# Redesigning a nanobody against a bacterial DUF2380 domain-containing protein

The target was a bacterial DUF2380 domain-containing protein, or possibly one domain of it.

Target sequence: MAARWLLPILVLAAGPAAAQTPVAVFPFELADTSGEAAPSSSHDARIALATDHLARKLEQSGRYRPVDLSPLAAEVAATAPRYDCGGCWLEVARKSGAELAVLPAVHKVSTLISTMDLWVADLRSGQYVAHVTGQIRGDTDTAWLRGVDFLVDERLLRQAPP

Starting nanobody, numbered sequentially along the chain: EVQLLESGGGEVQPGGSLRLSCAASGSTISEYTMSWYRQAPGKQREWVSTINEDGKLHYAESVKGRFTISRDNAKNTLYLQMSSLRAEDTAVYYCARFERIGGFSPPIDAYWGQGTLVTVKP

The two are predicted to dock like this:
């Protein structure tokens, strides 16, 4: 009677880790052309919330591993606005050790309509390798979080990995 | 068709100056974000400087105070005035036209010129 509990071991640690691409997820930026009164500081909190949610969604996909940008926070802040600087973020992203950068933005067109964009850049070449976009309705935390879910689940993850 | 043609590269001694030009055709550069990038042999392409359509200027830390980006809208030409040149500035310099990220624009990436070589003698 030998239970062969055994063993083992094939070790592969399966690189699942090897399948996860390190990414630098930059903070969301807001481009507001709506003509409304200047937004309150509540957009700043929403930016942080949506950025964290985006990073978590990418990590949960099993394809990406967000790197910690907090050691570079001052340099990251100096790249604003990234939607407008033609690549000023590239050197900062490279310092993070990531292979890709994810550059999220919202363009607020009116109180009701915004667009959300995720650009993905290859840090070796400095070229964009993916872009996904969608319309979001409403100027609320929930609308932005749903926009992130849609762009990650229904757009970005449906494409072959860069 | 958009075309960007760089010129003004050459050899220079350390501490010297050069002005690079990027003549654009097929597109009005004042309506776009325009940038200079550079690539040394065996290195990754680096961002150098940007002027956006509103005239806001951005510089890489390694070139601040030494390089000045500008444009002449009447000539549809982008410039990079380089001064206090150093050996590490040796590279092929490219100009690029970008669409605004997060703006209301198609997902058009950059148009690139073919480059102009700058060599700073050791």
């Amino acid at each position: 009677m030998a239970a062969r509990w055994l063993l083992p071991i094939l070790v592969l640690a399966a690189g699942p880790a090897a399948a996860q691409t390190p990414v630098a997820v930059f903070p969301f930026e807001l481009a507001d052309t709506s003509g409304e009164a200047a937004p309150s500081s509540s957009h700043d909190a929403r930016i942080a919330l949506a950025t964290d949610h985006l990073a978590r969604k990418l990590e949960q996909s099993g394809r990406y591993r967000p790197v910690d940008l907090s050691p570079l926070a001052a340099e990251v802040a100096a790249t604003a606005p990234r939607y407008d600087c033609g690549g000023c973020w590239l050197e900062v992203a490279r310092k993070s050790g990531a292979e890709l950068a994810v550059l999220p933005a919202v363009h607020k067109v009116s109180t009701l309509i915004s667009t959300m964009d995720l650009w993905v850049a290859d840090l070796r070449s400095g070229q964009y390798v993916a872009h996904v976009t969608g319309q979001i309705r409403g100027d609320t935390d929930t609308a932005w979080l749903r926009g992130v879910d849609f762009l990650v689940d229904e757009r970005l993850l449906r494409q072959a990995p860069p | 068709e958009v075309q960007l043609l760089e010129s003004g590269g050459g050899e220079v001694q350390p501490g010297g100056s050069l002005r690079l030009s990027c003549a654009a055709s097929g597109s009005t550069i004042s309506e776009y974000t325009m940038s200079w990038y550079r690539q040394a042999p065996g290195k990754q392409r680096e961002w150098v400087s940007t002027i956006n359509e509103d005239g806001k200027l951005h510089y890489a830390e390694s070139v601040k105070g030494r390089f000045t980006i500008s444009r002449d809208n009447a000539k549809n030409t982008l410039y990079l005035q380089m001064s206090s040149l150093r050996a590490e500035d040796t590279a092929v310099y490219y100009c690029a036209r970008f669409e605004r990220i997060g703006g209301f624009s198609p997902p058009i990436d950059a148009y690139w010129g073919q480059g102009t070589l700058v060599t700073v003698k050791p």

All structures and binding outcomes here are computational predictions, and none has been measured.

## Round 1

The binder took three replacements: Ser35 to Arg in CDR1, Thr50 to Leu in CDR2 and Gly103 to Leu in CDR3. Ser35 and Thr50 had hydrogen-bonded to the backbone of target Gly86 and Cys85, respectively, while Gly103 had grazed target His107.

Predicted binding was far weaker, so the starting design remained the parent, the best design so far. The variant could not be placed reliably on the target. Larger side chains may have crowded a close approach to the target backbone, but no single replacement could be blamed.

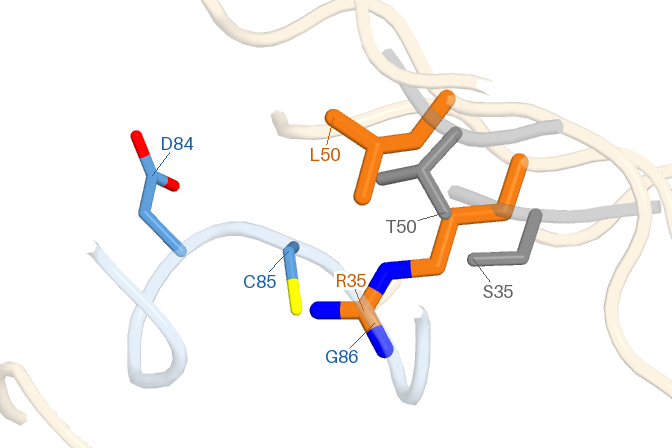
Thr50 to Leu and Ser35 to Arg, with old side chains in gray, new ones in orange, and target Asp84, Cys85 and Gly86 in blue. These views use one predicted model apiece and draw its polar contacts as dashes; the discussion ignores those that don't recur across predictions.

## Round 2

His58 to Arg in CDR2 was combined with Gly102 to Phe and Phe104 to Tyr in CDR3. His58 had rested against target Cys85, and Phe104 against target His107. Gly102 had only brushed target Tyr83 and His107.

The variant ranked higher and became the parent. Arg58 kept the Cys85 contact, hydrogen-bonded to the backbone of target Thr79 and Pro81, and formed a salt bridge with target Asp84. Phe102 took over packing against His107, and Tyr104 settled against Tyr83. The added polar bonds, the broader aromatic contact or both could have accounted for the gain.

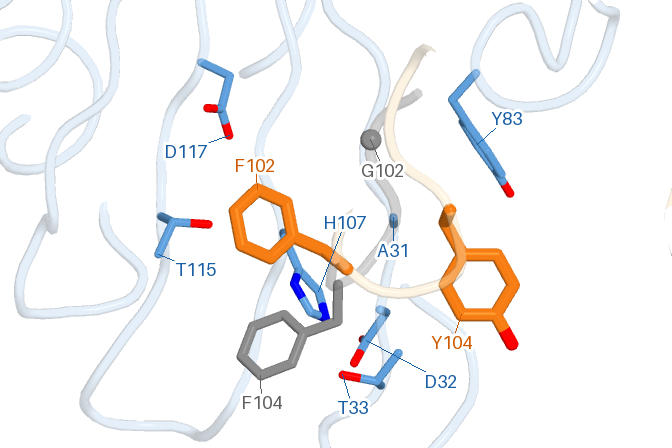
Phe104 to Tyr and Gly102 to Phe near target Tyr83 and His107, with the old binder overlaid on the new pose.

## Round 3

The only replacement was Glu53 to Lys in CDR2. The glutamate had sat close to another negative charge, target Asp84.

Computed binding went up, and Lys53 was carried forward. The lysine made no lasting target contact, although binder Arg58 gained a hydrogen bond to the backbone of target Ala80. The likely benefit was relief of charge repulsion, which does not require the new side chain to touch anything.

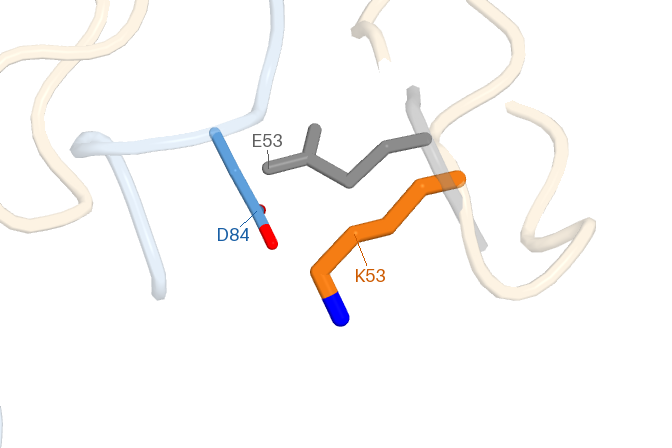
Glu53 to Lys beside target Asp84.

## Round 4

Arg58 to His and Phe102 to Gly restored two starting residues. In the parent, Arg58 had hydrogen-bonded to the backbone of target Ala78, Thr79 and Ala80 and lain against Cys85 and Cys88. Phe102 had contacted target His107.

Predicted binding was essentially unchanged, and the parent was kept. His58 still bonded to Ala78 and Ala80 and touched both cysteines, which suggested that histidine could do much of arginine's job. Gly102 scarcely reached His107. The result hinted that Tyr104 had mattered in round 2, though that replacement was never tested alone.

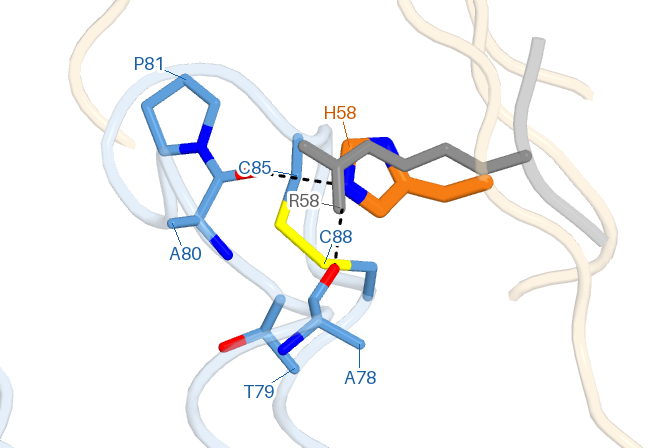
Arg58 to His beside target Ala78 through Pro81, Cys85 and Cys88.

## Round 5

Ala110 to Phe enlarged a CDR3 residue that had made no consistent contact with the target.

The variant ranked about level with the parent and was not adopted. Phe110 only skimmed target Gly126 and Gln127, and binder Arg58 lost its bond to target Thr79. The ring probably buried too little surface to matter.

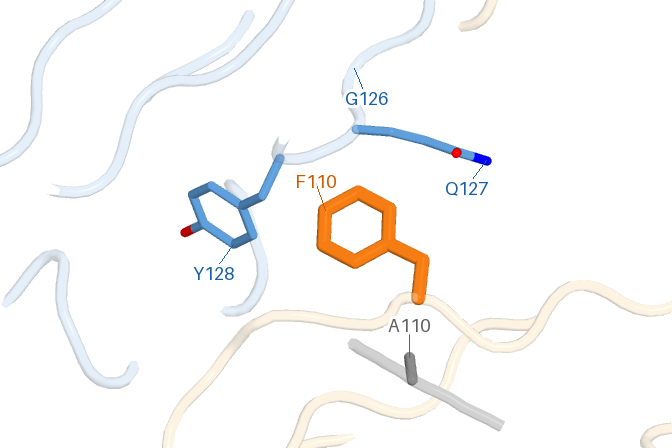
Ala110 to Phe near target Gly126, Gln127 and Tyr128.

## Round 6

This round combined Arg58 to Leu with two CDR3 replacements, Phe98 to His and Asp109 to Leu. Arg58 had held the target backbone from Ala78 through Ala80, Phe98 had lain on target Gly86, and Asp109 had lacked a stable partner.

Together they were expected to hurt and were dropped. Leu58, whose side chain cannot hydrogen-bond, made only glancing contacts. His98 still covered Gly86, and Leu109 remained unengaged. The lost backbone bonds were the most visible cost, though the other replacements may have contributed.

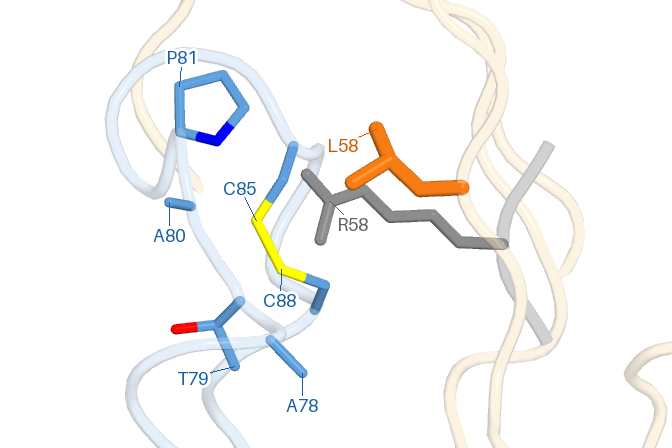
Arg58 to Leu beside target Ala78 through Pro81, Cys85 and Cys88.

## Round 7

Arg58 to Ser, on its own, shortened the side chain that had spanned the target's Ala78 to Ala80 backbone, Cys85 and Cys88.

Computed binding went down sharply, and Arg58 stayed. Serine made no persistent contact, and binder Asn52 lost its hydrogen bond to target Asp84. New contacts elsewhere, including a salt bridge from binder Lys53 to Asp84, did not compensate. Serine can donate a hydrogen bond, but it was presumably too short to deliver one here.

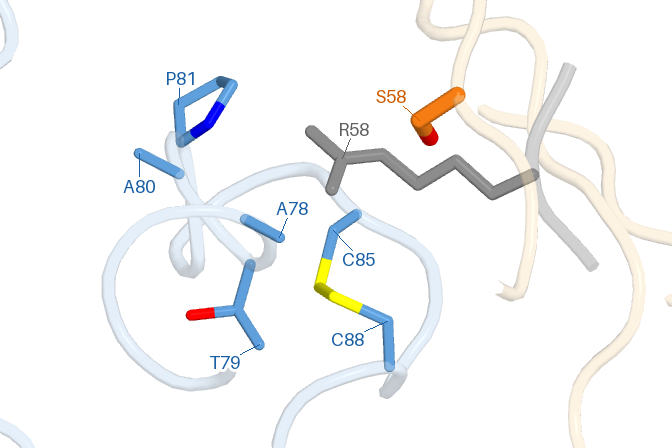
Arg58 to Ser beside target Ala78 through Pro81, Cys85 and Cys88.

## Round 8

The binder received Thr33 to Tyr in CDR1, along with Phe102 to Gln and Tyr104 to Val. Thr33 had lightly touched target Asp84 through Gly86. Phe102 had leaned on target His107, and Tyr104 on target Tyr83 and Trp119.

This design ranked far lower and was discarded. Its placement was too uncertain for contacts to be read. Removing two aromatic rings from CDR3 and adding a bulky one beside the target loop were both plausible causes.

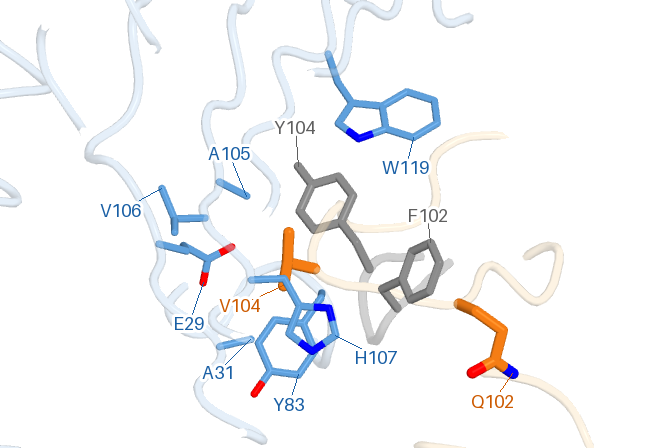
Tyr104 to Val and Phe102 to Gln near target Tyr83, His107 and Trp119.

## Round 9

Binder Thr33 to Gln was paired with Pro106 to Leu in CDR3. Thr33 had just reached target Asp84 through Gly86, while Pro106 had nestled against target Trp119 and Tyr128.

Predicted binding was much weaker, leaving the parent in place. Gln33 nevertheless hydrogen-bonded to the backbone of target Tyr83 and Gly86, and Leu106 contacted target Trp89 and Gly126 through Tyr128. These contacts did not explain the drop. One possibility was that the rigid proline had held CDR3 in a useful shape.

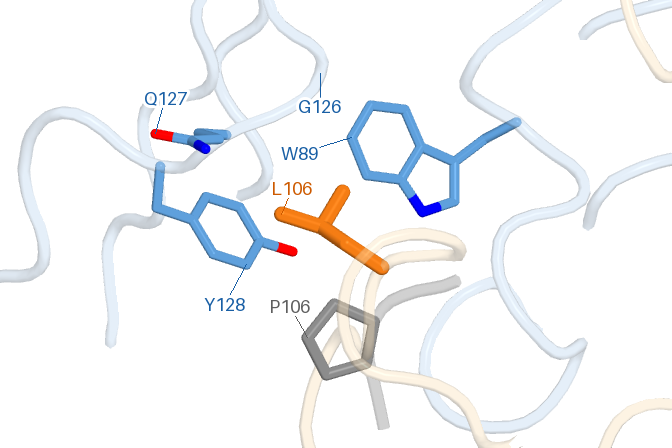
Pro106 to Leu near target Trp89 and Gly126 through Tyr128, with the old binder overlaid on the new pose.

## Round 10

Glu99 to Arg and Ile101 to Phe changed two CDR3 residues, neither of which had kept hold of the target.

The pair was expected to help, and the variant became the parent. In a shifted pose, Arg99 lay against target His131 and hydrogen-bonded to it. Phe101 sat among target Ala31, Tyr83, Ala105, His107, Asp117 and Trp119, a ring-rich patch that probably suited a flat aromatic side chain.

Unchanged binder residues gained contacts too: Phe98 reached target Tyr128, and Asp109 hydrogen-bonded to Trp119 and His131. The gain therefore seemed to involve much of CDR3.

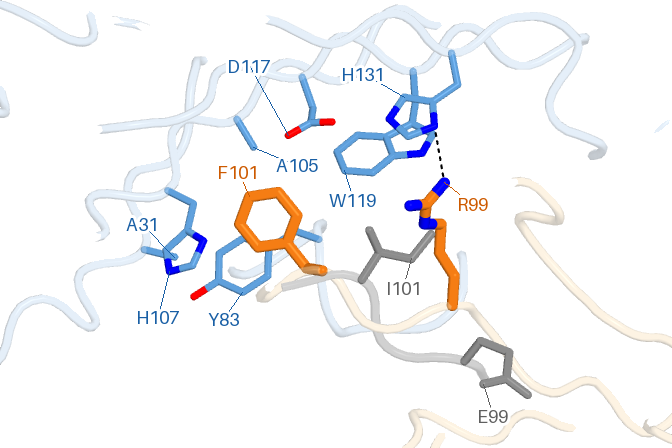
Ile101 to Phe and Glu99 to Arg near target Tyr83, His107, Trp119 and His131.

## Round 11

Phe98 to Trp came with Asp109 to Ser. Phe98 had touched target Gly86 and Tyr128, and Asp109 had bonded to target Trp119 and His131.

Computed binding went down steeply, so neither was kept. The binder moved, Trp98 retained only Gly86, and Ser109 found no partner. Binder Arg99 also let go of His131. The larger ring, the missing carboxylate or both may have unseated CDR3.

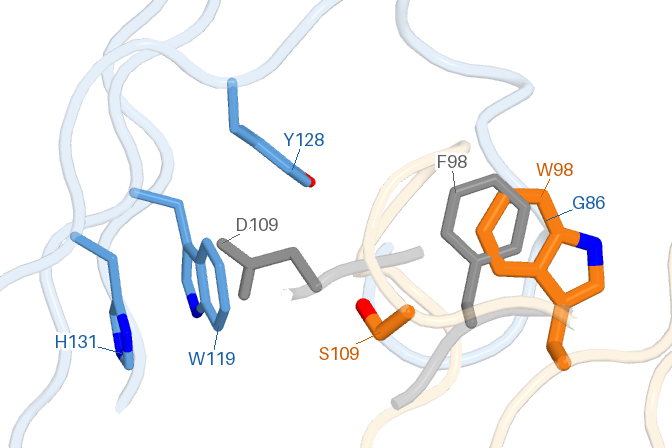
Phe98 to Trp and Asp109 to Ser near target Gly86, Trp119, Tyr128 and His131.

## Round 12

The replacements were Arg58 to Lys and Asp109 to Ala. Arg58 had bonded along the backbone of target Ala78 through Ala80, and Asp109 to target Trp119 and His131.

The variant ranked lower and was set aside. Lys58 still touched target Cys85 but bonded only to Ala78, and Ala109 lost contact. As the pose changed, binder Phe98 left target Tyr128 and Arg99 left His131. Lysine preserved the charge but lacked arginine's broad array of hydrogen-bond donors, a possible cost that could not be separated from losing Asp109.

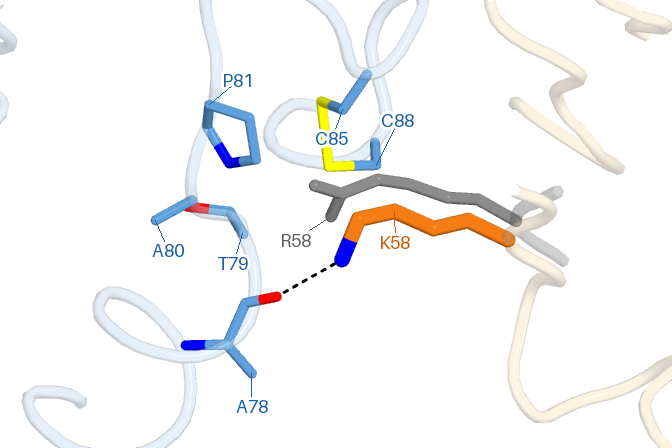
Arg58 to Lys beside target Ala78 through Pro81, Cys85 and Cys88.

## Round 13

Phe98 to Leu exchanged the ring lying against target Gly86 and Tyr128 for a branched aliphatic side chain.

This replacement was expected to hurt, and Phe98 was retained. Leu98 hardly met Gly86, and the binder repositioned, losing hydrogen bonds from Ser35 to target Gly86 and from framework Gln44 to target Arg94. Hydrophobicity alone appeared insufficient, perhaps because a flat ring of phenylalanine's size fitted best over the glycine.

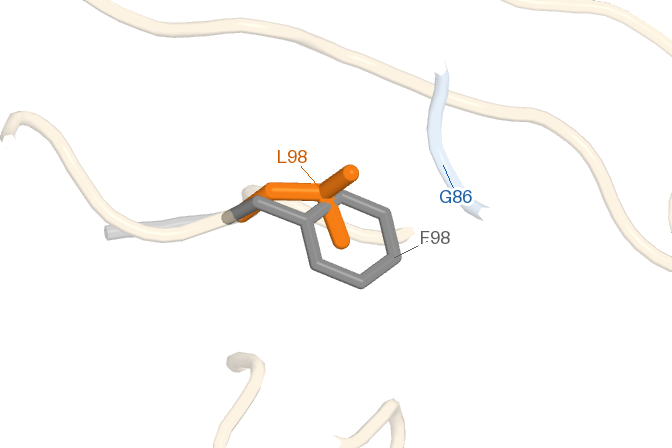
Phe98 to Leu beside target Gly86, with the old binder overlaid on the new pose.

## Round 14

Arg99 to Gln altered only the residue that had rested against and hydrogen-bonded to target His131.

Predicted binding was weaker, so the parent stood. Gln99 made no durable contact and the pose moved, parting binder Phe98 from target Tyr128 and Phe101 from target Ala31 and His107. This single replacement supported a role for Arg99 itself, possibly in holding its aromatic neighbors in position.

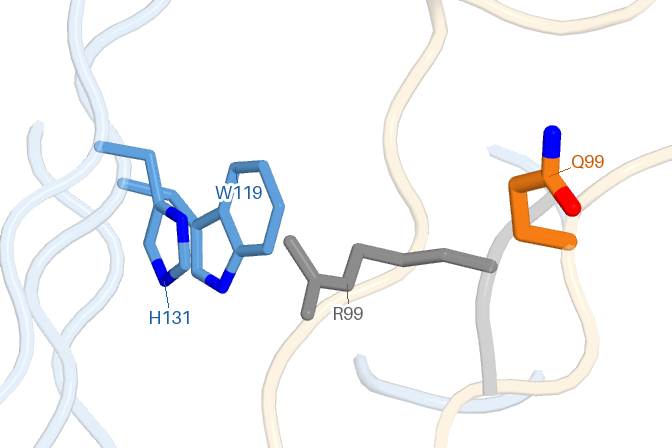
Arg99 to Gln near target Trp119 and His131.

## Round 15

Thr33 to Tyr, Arg99 to Tyr and Phe102 to Leu were made together. Binder Thr33 had hydrogen-bonded to target Asp84, and Arg99 to target His131. Phe102 had covered the target's Ala31, Thr33, Tyr83 and His107.

The design ranked far lower and went no further. No trustworthy pose emerged, so contacts offered no explanation. Tyr33 had also been present in round 8, which cast suspicion on it, but both variants had lost Phe102 as well.

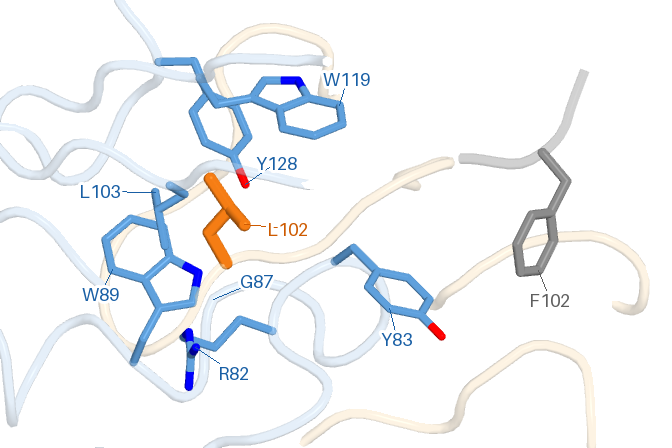
Phe102 to Leu near target Tyr83, Trp89 and Trp119, with the variant overlaid on the parent's pose.

## Round 16

Phe98 to His was joined by Phe101 to Ile. Phe98 had contacted target Gly86 and Tyr128, and Phe101 had occupied the patch around target Tyr83, His107 and Trp119.

Computed binding went down, and both phenylalanines stayed. In an altered pose, His98 kept only Gly86, Ile101 merely grazed Trp119, and binder Arg99 lost its bond to target His131. Isoleucine seemed unable to fill the space the ring had occupied, although His98 may have shared the blame.

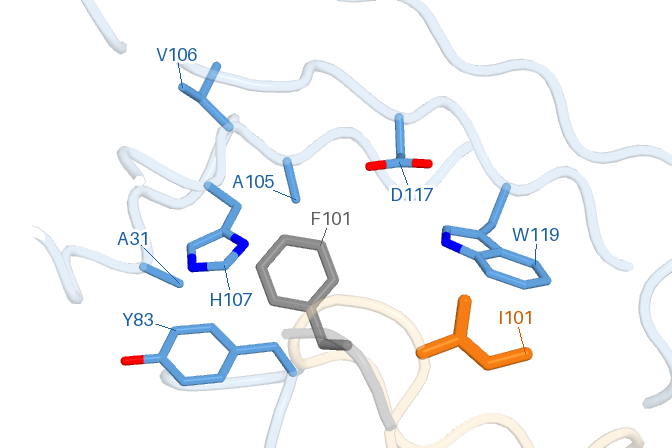
Phe101 to Ile near target Ala31, Tyr83, His107 and Trp119.

## Round 17

Arg58 to Ser recurred, now in the parent carrying Arg99 and Phe101. Arg58 had still been bonded to the backbone of target Ala78 through Ala80.

Predicted binding was again far weaker, and the serine was rejected. Ser58 had no regular partner, and the shifted binder lost contacts from Ser35 to target Gly86, framework Trp47 to target Gly87, and Phe98 to target Tyr128. The remodelled CDR3 apparently could not make up for the missing CDR2 anchor.

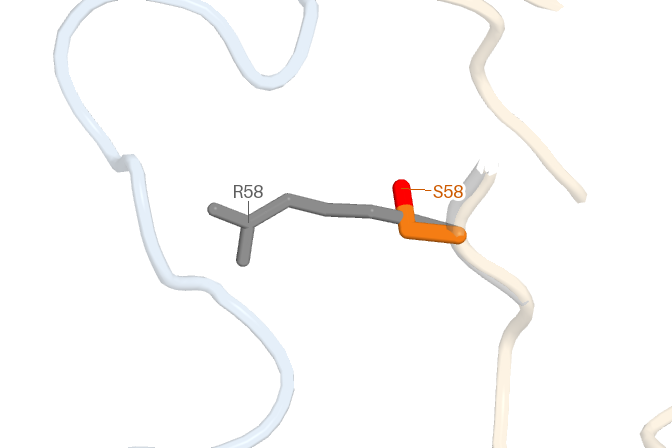
Arg58 to Ser, with the old binder overlaid on the new pose and no target residue near enough to be drawn.

## Round 18

Arg58 to Asn, Phe101 to Leu and Phe102 to Trp were introduced together. Arg58 had gripped the backbone of target Ala78 through Ala80, while both phenylalanines had met target Ala31, Tyr83 and His107.

The combination was expected to hurt badly and was not kept. The pose shifted, Asn58 bonded only to Ala78, and Leu101 disengaged. Trp102 took over much of the former Phe101 site and hydrogen-bonded to target Asp117, but this seemingly did not offset the other losses.

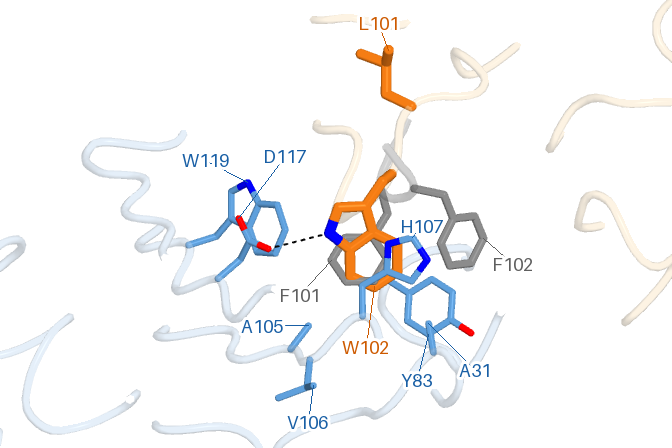
Phe102 to Trp and Phe101 to Leu near target Tyr83, His107, Asp117 and Trp119.

## The best design

The best design came from round 10 and ranked far higher than the start, with a confidently predicted interface. It carried Glu53 to Lys, His58 to Arg, Glu99 to Arg, Ile101 to Phe, Gly102 to Phe and Phe104 to Tyr.

Final sequence: EVQLLESGGGEVQPGGSLRLSCAASGSTISEYTMSWYRQAPGKQREWVSTINKDGKLRYAESVKGRFTISRDNAKNTLYLQMSSLRAEDTAVYYCARFRRFFGYSPPIDAYWGQGTLVTVKP

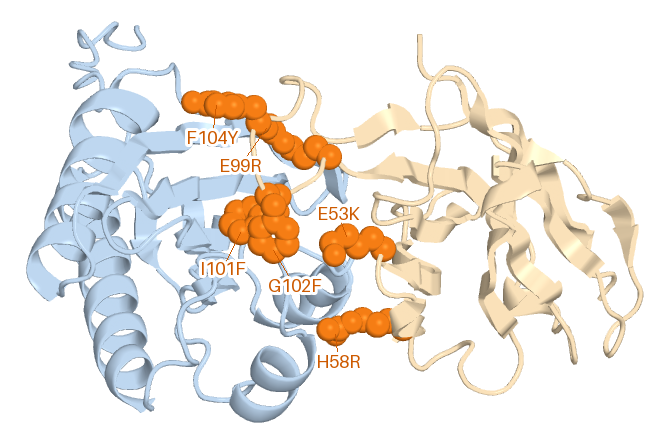
The final complex, with the target in pale blue, the binder in pale orange and side chains that differ from the start as orange spheres.

## What the predictions favored

Along the target's Ala78 to Cys88 stretch, the predictions favored hydrogen bonds to exposed backbone. Binder position 58 called for a donor with reach, either arginine or apparently histidine, and serine was very costly. Binder Ser35, Tyr37 and Thr50 bonded to the backbone at target Cys85 or Gly86, while binder Thr33 and Asn52 met target Asp84. Framework Trp47 lay on the same loop, and Gln44 and Arg45 engaged target Arg94.

In CDR3, the predictions favored phenylalanine at 98, over target Gly86 and Tyr128, and arginine at 99, against target His131. The best design also placed Phe101 and Phe102 on the patch around target Tyr83 and His107, with Asp109 bonded to target Trp119 and His131. Evidence for these last three binder residues came only from combined replacements.

The predictions argued against glutamate at binder position 53, near target Asp84, and against serine at 58, leucine at 98 and glutamine at 99. Less certainly, they discouraged enlarging binder positions 33, 35 and 50 or replacing Pro106, since every variant that did so ranked far lower but also carried other changes.